The target is a DUF4402 domain-containing protein from Alphaproteobacteria.

Target sequence: MTIFSTMRRAGIPVLACLLALPALADEPGGLVTGSFGDQPLELTVAPELSGATIIGNYADASLLASQMEGDQGPVNLELTINGELPAPGEMALTITFARDMGRNWTGDQDSLTLTLEEFTPGDGIVALKGTLTGQVSGGPSSETRPVTFSFDTRLEELD

Starting nanobody binder, numbered sequentially rather than by an antibody scheme: EVQLVESGGGLVQAGGSLRLSCAASGFGVRVRVMGWYRQAPGKQRVVVASIGMKGSTEYPDSVKGRFTISRDNAKNTVYLQMNSLKPEDTAVYYCAKILARIYEPDHWGQGTQVTVSS

A model of the two together, with the target as the first chain:
């Protein structure tokens, strides 16, 4: 009896504190972290330019992430994934350095390995988590670079 | 491998209509920015329509109201409906996959010729 009266006004604190945490976790966004050659990258998802859908067991996603700070100007990463879960067979990765416009670094399933840990819809969000390793090619001299990325993202579920 | 294959071009009288198709493979058109460009003889390639992953469309004033971009996700295909065609619309039309942040094409189709006679 006694604990209830106090908790109803000052006792909301536990539930109120937990509400702050879920609000941050429920929005589209996330990070892509890893390396392009020897260059470490930490890219932030652009929620307004990213999205995913699942129809039956067929997954289709576009993940755009950017690193806005750095000596080379902004770096953009765009990853598309499509195919049958749990191991979609098609992907395309493009990495663009803003100071080197028109020279993209690209890879696909022939040079990259995707390991999906999660591709899960719920409440208007698709949770997209995994790793991507391999080689991309392009740049000023038509060369290759090793890449390793880890992503833990939430994308808007599209109709 | 990303591929874009345009079709539906041809000869049409001024005031007529054509529908162009762009069959895509190697990615899903639903979750990408897609566009149609055209290149008239001796001119630069310019955008005439784009569609975003949330369905928003954009057109330059020269074709607004006459051209409509759309897509069929089940067929992985993008369309350009061209109405009220003018001789000035004569060009090779290209489908493009567009990088969303920088709004720059990274893949093109081979193009389809549209010729509008007076």
């Amino acid at each position: 009896m006694t604990i209830f009266s106090t908790m109803r006004r000052a006792g909301i604190p536990v539930l109120a504190c937990l509400l702050a945490l879920p609000a941050l976790a429920d929005e589209p966004g996330g990070l892509v972290t890893g390396s392009f050659g020897d260059q470490p990258l930490e890219l932030t998802v652009a929620p307004e330019l990213s999205g995913a859908t699942i129809i039956g067991n067929y997954a289709d996603a576009s993940l755009l992430a950017s690193q806005m700070e750095g000596d080379q100007g902004p770096v953009n990463l765009e990853l598309t994934i499509n195919g049958e879960l749990p191991a979609p067979g098609e992907m395309a990765l493009t990495i663009t350095f803003a100071r080197d416009m028109g020279r993209n670094w690209t890879g696909d399933q022939d040079s990259l390995t995707l390991t999906l840990e999660e591709f899960t819809p719920g409440d208007g969000i698709v949770a997209l988590k995994g790793t991507l390793t391999g080689q991309v090619s392009g740049g000023p001299s038509s060369e290759t670079r090793p890449v390793t990325f880890s992503f833990d993202t939430r994308l808007e579920e599209l109709d | 491998e990303v591929q874009l294959v345009e079709s539906g071009g041809g000869l049409v009288q001024a005031g007529g209509s054509l529908r162009l198709s762009c069959a895509a493979s190697g990615f899903g058109v639903r979750v990408r920015v897609m566009g149609w460009y055209r290149q008239a003889p001796g001119k630069q390639r310019v955008v005439v329509a784009s569609i975003g992953m949330k369905g928003s469309t954009e057109y330059p004033d020269s074709v607004k109201g006459r051209f409509t971009i759309s897509r069929d996700n089940a067929k992985n295909t993008v369309y350009l409906q061209m109405n009220s065609l003018k001789p000035e619309d004569t060009a090779v039309y290209y489908c493009a996959k567009i990088l969303a942040r920088i709004y720059e094409p990274d893949h093109w189709g081979q193009g389809t010729q549209v010729t509008v006679s007076s």

All structures and effects on binding here are computer predictions, not measurements.

## Design 1: positions 100 and 106

In the binder's CDR3 loop, Ala100 rests on target Leu49, and Asp106 grazes target Thr94. Which way does binding move with alanine 100 to valine and aspartate 106 to leucine?

Result: Downward; predicted binding deteriorates, so the starting design stays. No reliable bound arrangement emerges, leaving no contacts to explain the loss.

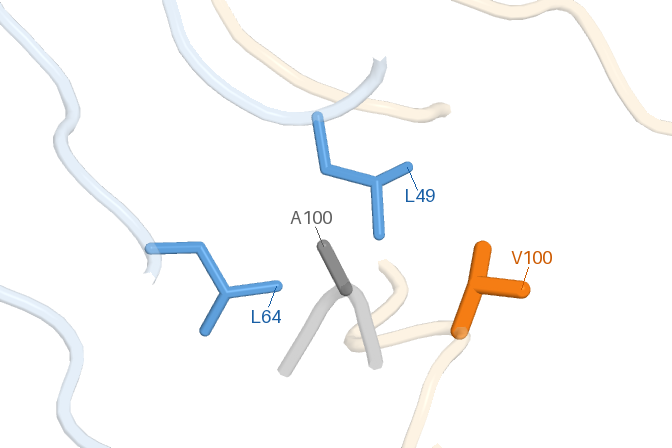
Alanine 100 to valine near target Leu49 and Leu64, with the old side chain gray, the new orange and target residues blue. The close-ups each come from a single predicted structure, whose polar contacts are dashed; only those that persist from model to model count as bonds in the text.

## Design 2: position 101

Binder Arg101 lies against target Leu49, Leu64 and Asn76. Would arginine 101 to alanine beat the best design so far?

Result: Most likely, yes, by a wide predicted margin, and the mutation is kept. Alanine still touches target Leu64 and Asn76, and its backbone hydrogen-bonds to target Glu78. Removing a long, charged side chain beside leucines probably lets the loop settle closer.

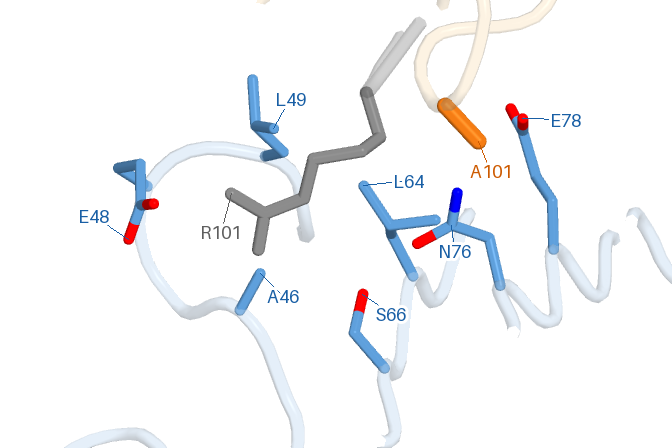
Arginine 101 to alanine near target Leu49, Leu64, Asn76 and Glu78.

## Design 3: positions 26 and 32

In the binder's CDR1, the Gly26 backbone hydrogen-bonds to target Asn82, while Arg32 forms a salt bridge with target Asp60 and touches target Thr80. Would glycine 26 to arginine and arginine 32 to lysine loosen the grip?

Result: No, the predicted grip stays about the same, and neither is kept. Arg26 reaches target Glu90, perhaps offsetting lost backbone hydrogen bonds and the salt bridge that Lys32 fails to make.

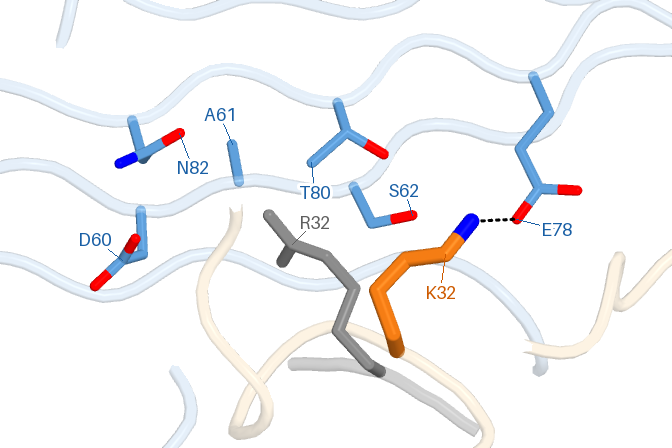
Arginine 32 to lysine near target Asp60 and Thr80.

## Design 4: position 31

Binder Val31 sits on target strand residues Ala52, Thr53, Asp60 and Ala61. Weaker or stronger: the binder with valine 31 to tryptophan?

Result: Much weaker, as modelled, so valine stays. Tryptophan touches target Thr53, Asp60 and Leu158, but the binder shifts, and its Arg30 and Met53 both leave that leucine. The ring seems too large for this site.

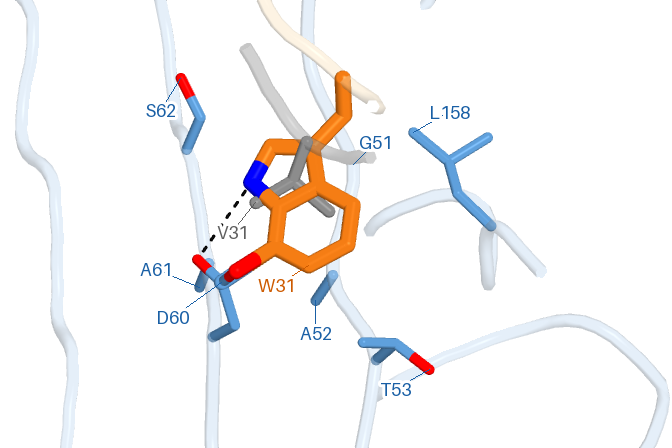
Valine 31 to tryptophan near target Thr53, Asp60 and Leu158.

## Design 5: positions 54 and 99

Binder Lys54, in CDR2, forms a salt bridge with target Glu156, and binder Leu99 touches target Thr94. Where do lysine 54 to arginine and leucine 99 to asparagine take binding?

Result: Upward; predicted binding improves, and both carry forward. Arg54 keeps the salt bridge and hydrogen-bonds to the target's loop backbone at Pro47, Glu48 and Ser50. Asn99 hydrogen-bonds to target Glu78 and Thr94. Either set of polar contacts could explain the gain.

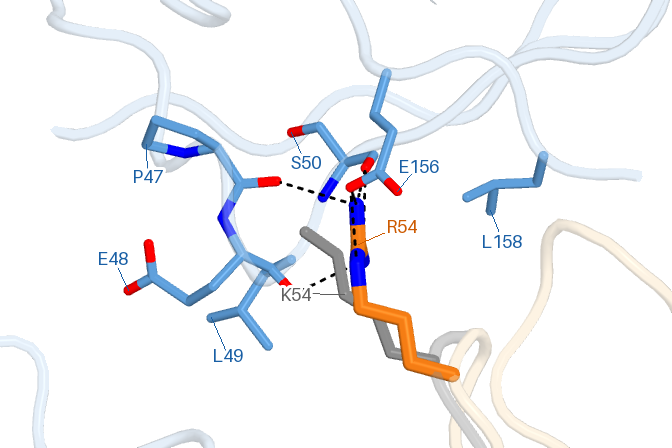
Lysine 54 to arginine near target Pro47, Glu48, Ser50 and Glu156.

## Design 6: positions 98 and 102

Binder Ile98 brushes target Glu78, while binder Ile102 leans on target Thr96 and Asn104. Would isoleucine 98 to methionine and isoleucine 102 to histidine outdo the best design so far?

Result: Probably not; the pair is predicted to fall far short and is dropped. Neither new residue holds a lasting target contact, and the binder shifts. Losing Ile102's packing may unseat CDR3, though neither mutation is tested alone.

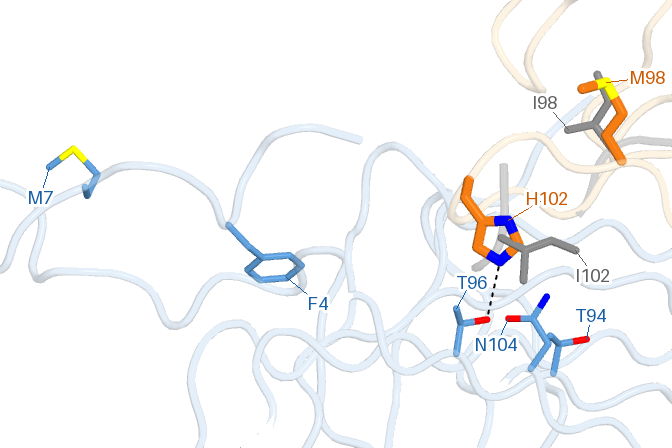
Isoleucine 98 to methionine and isoleucine 102 to histidine near target Thr94, Thr96 and Asn104.

## Design 7: positions 53 and 99

Binder Met53 nestles against target Leu49, Ser50 and Leu158; binder Asn99 bonds to target Glu78 and Thr94. Would methionine 53 to proline and asparagine 99 to phenylalanine cost grip?

Result: Yes, the predicted grip loosens greatly, and both are discarded. The binder cannot be placed reliably, so contacts offer no explanation, although proline might distort CDR2.

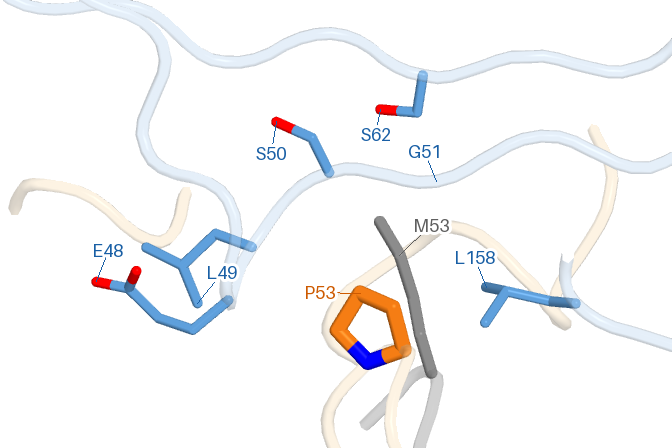
Methionine 53 to proline near target Leu49, Ser50 and Leu158.

## Design 8: position 100

Binder Ala100 now touches target Leu64, and its backbone hydrogen-bonds to target Glu78. Is binding weaker or stronger with alanine 100 to proline?

Result: Neither; the prediction is about level, so alanine stays. Proline keeps the leucine contact but loses the hydrogen bond. New contacts, including a salt bridge from binder Lys97 to target Glu78, may compensate.

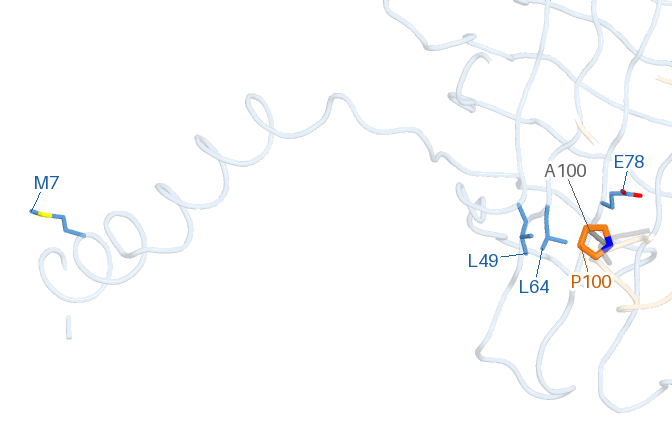
Alanine 100 to proline near target Leu64 and Glu78.

## Design 9: positions 28 and 103

Binder Gly28 makes a backbone hydrogen bond to target Asp60, and binder Tyr103 touches target Arg8. How does binding respond to glycine 28 to phenylalanine and tyrosine 103 to glycine?

Result: Predicted binding improves, and both are kept. Phe28 retains the bond and spreads over target Thr53, Ile55, Tyr58 and Asp60, while Gly103 has no stable contact. Covering this partly hydrophobic patch plausibly helps, but the two effects cannot be separated.

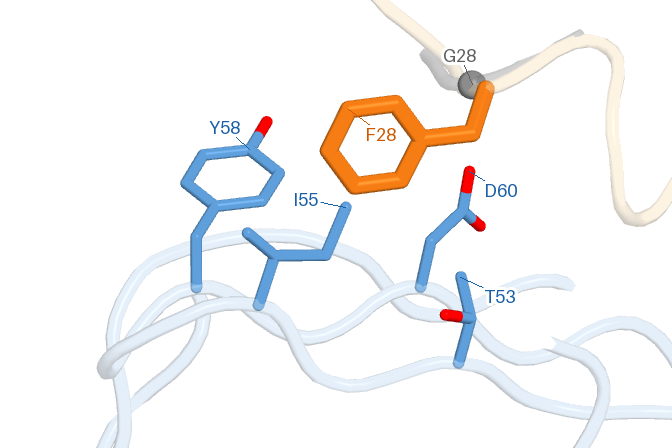
Glycine 28 to phenylalanine near target Thr53, Ile55, Tyr58 and Asp60.

## Design 10: positions 99 and 101

Binder Asn99 bonds to target Glu78 and Thr94; binder Ala101 touches both, plus target Asn76 and Leu77. Would asparagine 99 to phenylalanine and alanine 101 to phenylalanine beat the best design so far?

Result: Probably not; predicted binding falls short, and neither is kept. Both rings find contacts, with Phe101 reaching target Leu49, Leu64 and Ala65. That packing may not repay the loss of Asn99's hydrogen bonds.

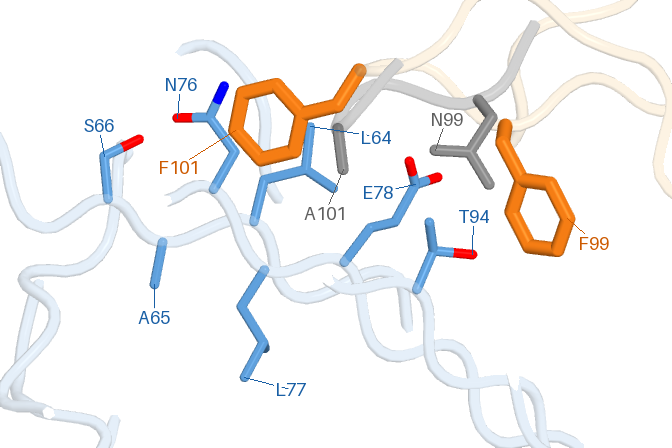
Asparagine 99 and alanine 101, each to phenylalanine, near target Leu64, Glu78 and Thr94.

## Design 11: positions 99 and 101 again

Binder Asn99 and Ala101 remain against target Glu78 and Thr94. Would asparagine 99 to glycine and alanine 101 to valine loosen the grip?

Result: Yes, the modelled grip loosens sharply, and both are dropped. Gly99 only skims target Glu78. Val101 meets target Leu64, which binder Ala100 leaves. Missing hydrogen bonds, crowding by the branched valine, or both may be responsible.

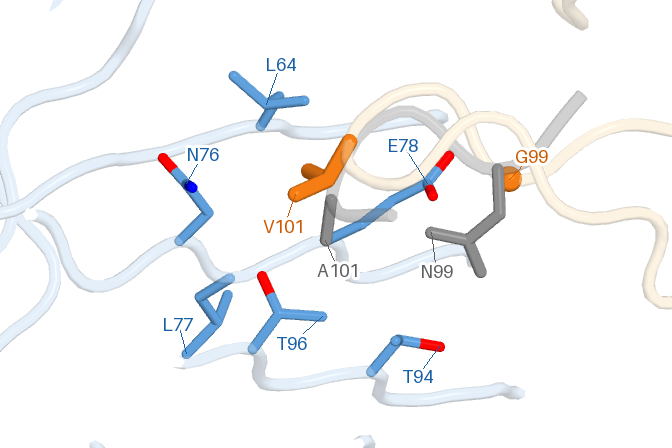
Asparagine 99 to glycine and alanine 101 to valine near target Leu64, Glu78 and Thr94.

## Design 12: positions 28 and 53

Binder Phe28 covers the patch around target Ile55, and binder Met53 meets target Leu49, Ser50 and Leu158. Weaker or stronger: phenylalanine 28 to asparagine with methionine 53 to histidine?

Result: Far weaker in the prediction, so neither stays. Asn28 contacts only target Asp60. His53 keeps methionine's partners, but neighboring Arg54 loses its bonds to the target backbone. Both sites may prefer nonpolar side chains.

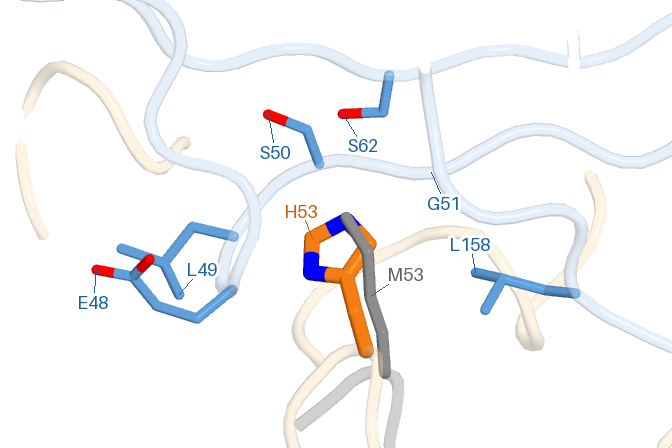
Methionine 53 to histidine near target Leu49, Ser50 and Leu158.

## Design 13: positions 30 and 31

Binder Arg30 lies along target Leu158 and Asp159; binder Val31 touches target Ala52, Thr53, Asp60 and Leu158. Which way does binding go with arginine 30 to isoleucine and valine 31 to lysine?

Result: Steeply downward, as computed, and both are discarded. Ile30 keeps the same partners and Lys31 adds hydrogen bonds to target Thr53 and Leu158, so local contacts do not explain the drop. Burying lysine's charge may be costly.

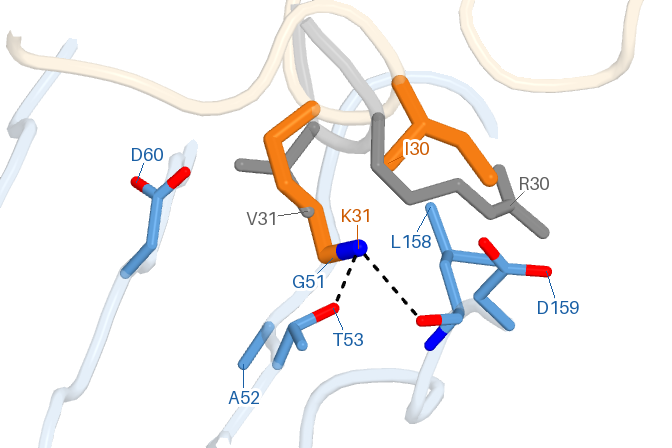
Arginine 30 to isoleucine and valine 31 to lysine near target Thr53, Leu158 and Asp159.

## Design 14: positions 53 and 99

Binder Met53 touches target Leu49, Ser50 and Leu158, while binder Asn99 links target Glu78 and Thr94. Would methionine 53 to threonine and asparagine 99 to tyrosine surpass the best design so far?

Result: Probably not; predicted binding falls far short, and neither carries forward. No dependable complex is modelled, so the cause is uncertain.

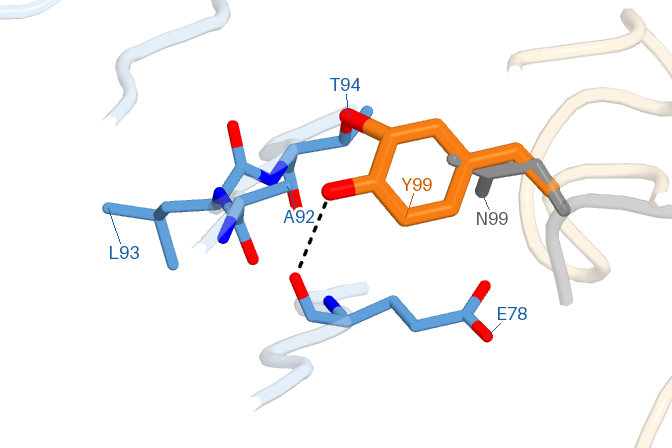
Asparagine 99 to tyrosine near target Glu78 and Thr94.

## Design 15: position 30

Binder Arg30 rests on the target's terminal Leu158 and Asp159. Would arginine 30 to serine weaken the grip?

Result: No, the expected grip is about unchanged, and arginine stays. Serine hydrogen-bonds to target Thr53, while binder Asn73 picks up target Asp159. The long, charged side chain appears dispensable.

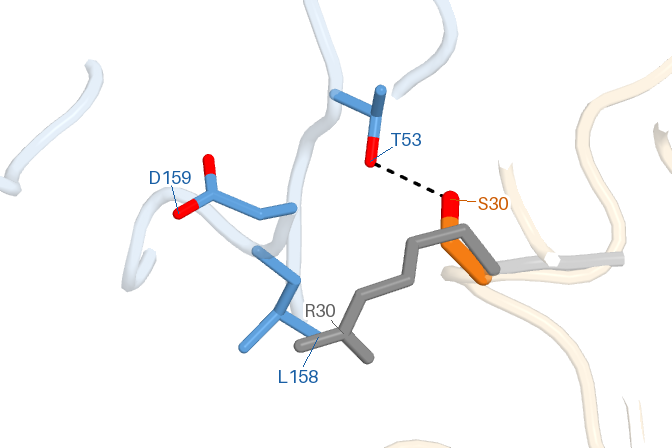
Arginine 30 to serine near target Thr53, Leu158 and Asp159.

## Design 16: positions 99 and 102

Binder Asn99 bonds to target Glu78 and Thr94, and binder Ile102 now touches target Thr94 and Asn104. Is binding weaker or stronger with asparagine 99 to tyrosine and isoleucine 102 to tryptophan?

Result: Much weaker, by prediction, and both are dropped. Tyr99 lacks asparagine's hydrogen bonds. Trp102 reaches target Asn76, Thr96, Ala98 and Met101, while binder Ala101 leaves target Leu77 and Glu78. The added bulk may displace CDR3.

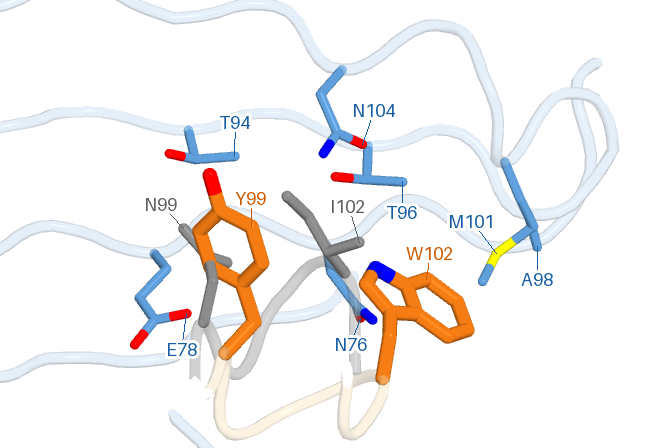
Asparagine 99 to tyrosine and isoleucine 102 to tryptophan near target Thr94 and Thr96, with the old binder overlaid on the new pose.

## Design 17: positions 28 and 99

Binder Phe28 covers target Thr53, Ile55, Tyr58 and Asp60; binder Asn99 holds target Glu78 and Thr94. Where does binding go with phenylalanine 28 to leucine and asparagine 99 to tyrosine?

Result: Downward; predicted binding deteriorates, and neither is kept. Leu28 covers the same patch except target Thr53, and Tyr99 touches target Glu78 without hydrogen-bonding. Either loss could contribute.

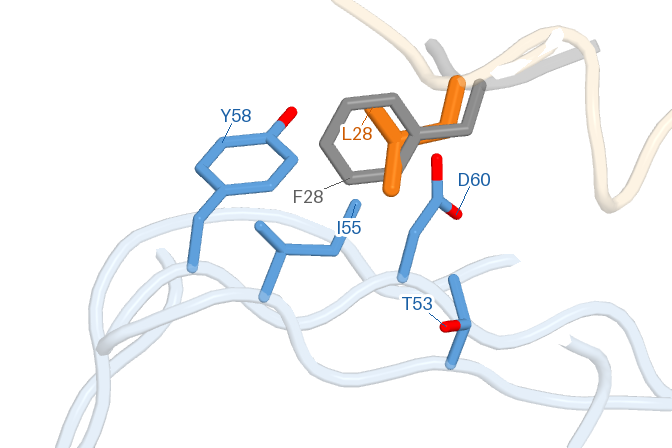
Phenylalanine 28 to leucine near target Thr53, Ile55, Tyr58 and Asp60.

## What the predictions favor

Design 9 ranks best overall and is predicted to bind far better than the start. It carries Phe28, Arg54, Asn99, Ala101 and Gly103.

Final sequence: EVQLVESGGGLVQAGGSLRLSCAASGFFVRVRVMGWYRQAPGKQRVVVASIGMRGSTEYPDSVKGRFTISRDNAKNTVYLQMNSLKPEDTAVYYCAKINAAIGEPDHWGQGTQVTVSS

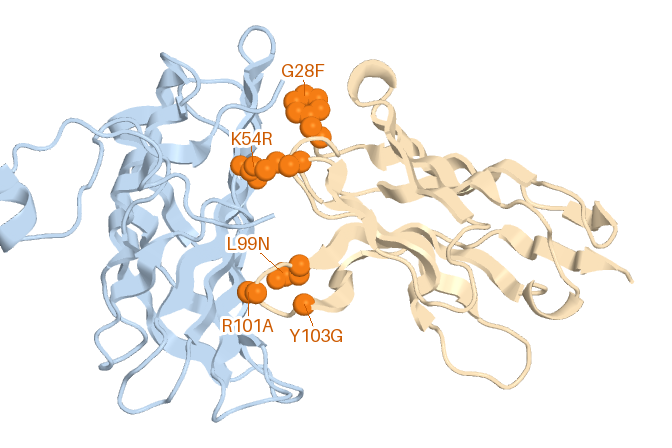
The final complex, with the target pale blue, the binder pale orange and side chains that differ from the start as orange spheres.

The clearest predicted preferences, each from a single mutation, concern size: alanine over arginine at binder position 101, and valine over tryptophan at 31.

Paired mutations give less certain guidance. They favor an aromatic ring at binder position 28 over target Ile55 and Tyr58, and methionine at 53 against target Leu49 and Leu158. They also favor arginine at 54 for target Glu156 and the nearby loop backbone, a small hydrogen-bonding asparagine at 99 for target Glu78 and Thr94, and aliphatic isoleucine at 102.

The binder tolerates serine at 30 and proline at 100. The predictions argue against bulk or charge at 31, large rings at 99, 101 and 102, and replacing Met53 with proline, histidine or threonine. Extra contacts alone do not ensure better predicted binding, especially when they come at the expense of existing ones.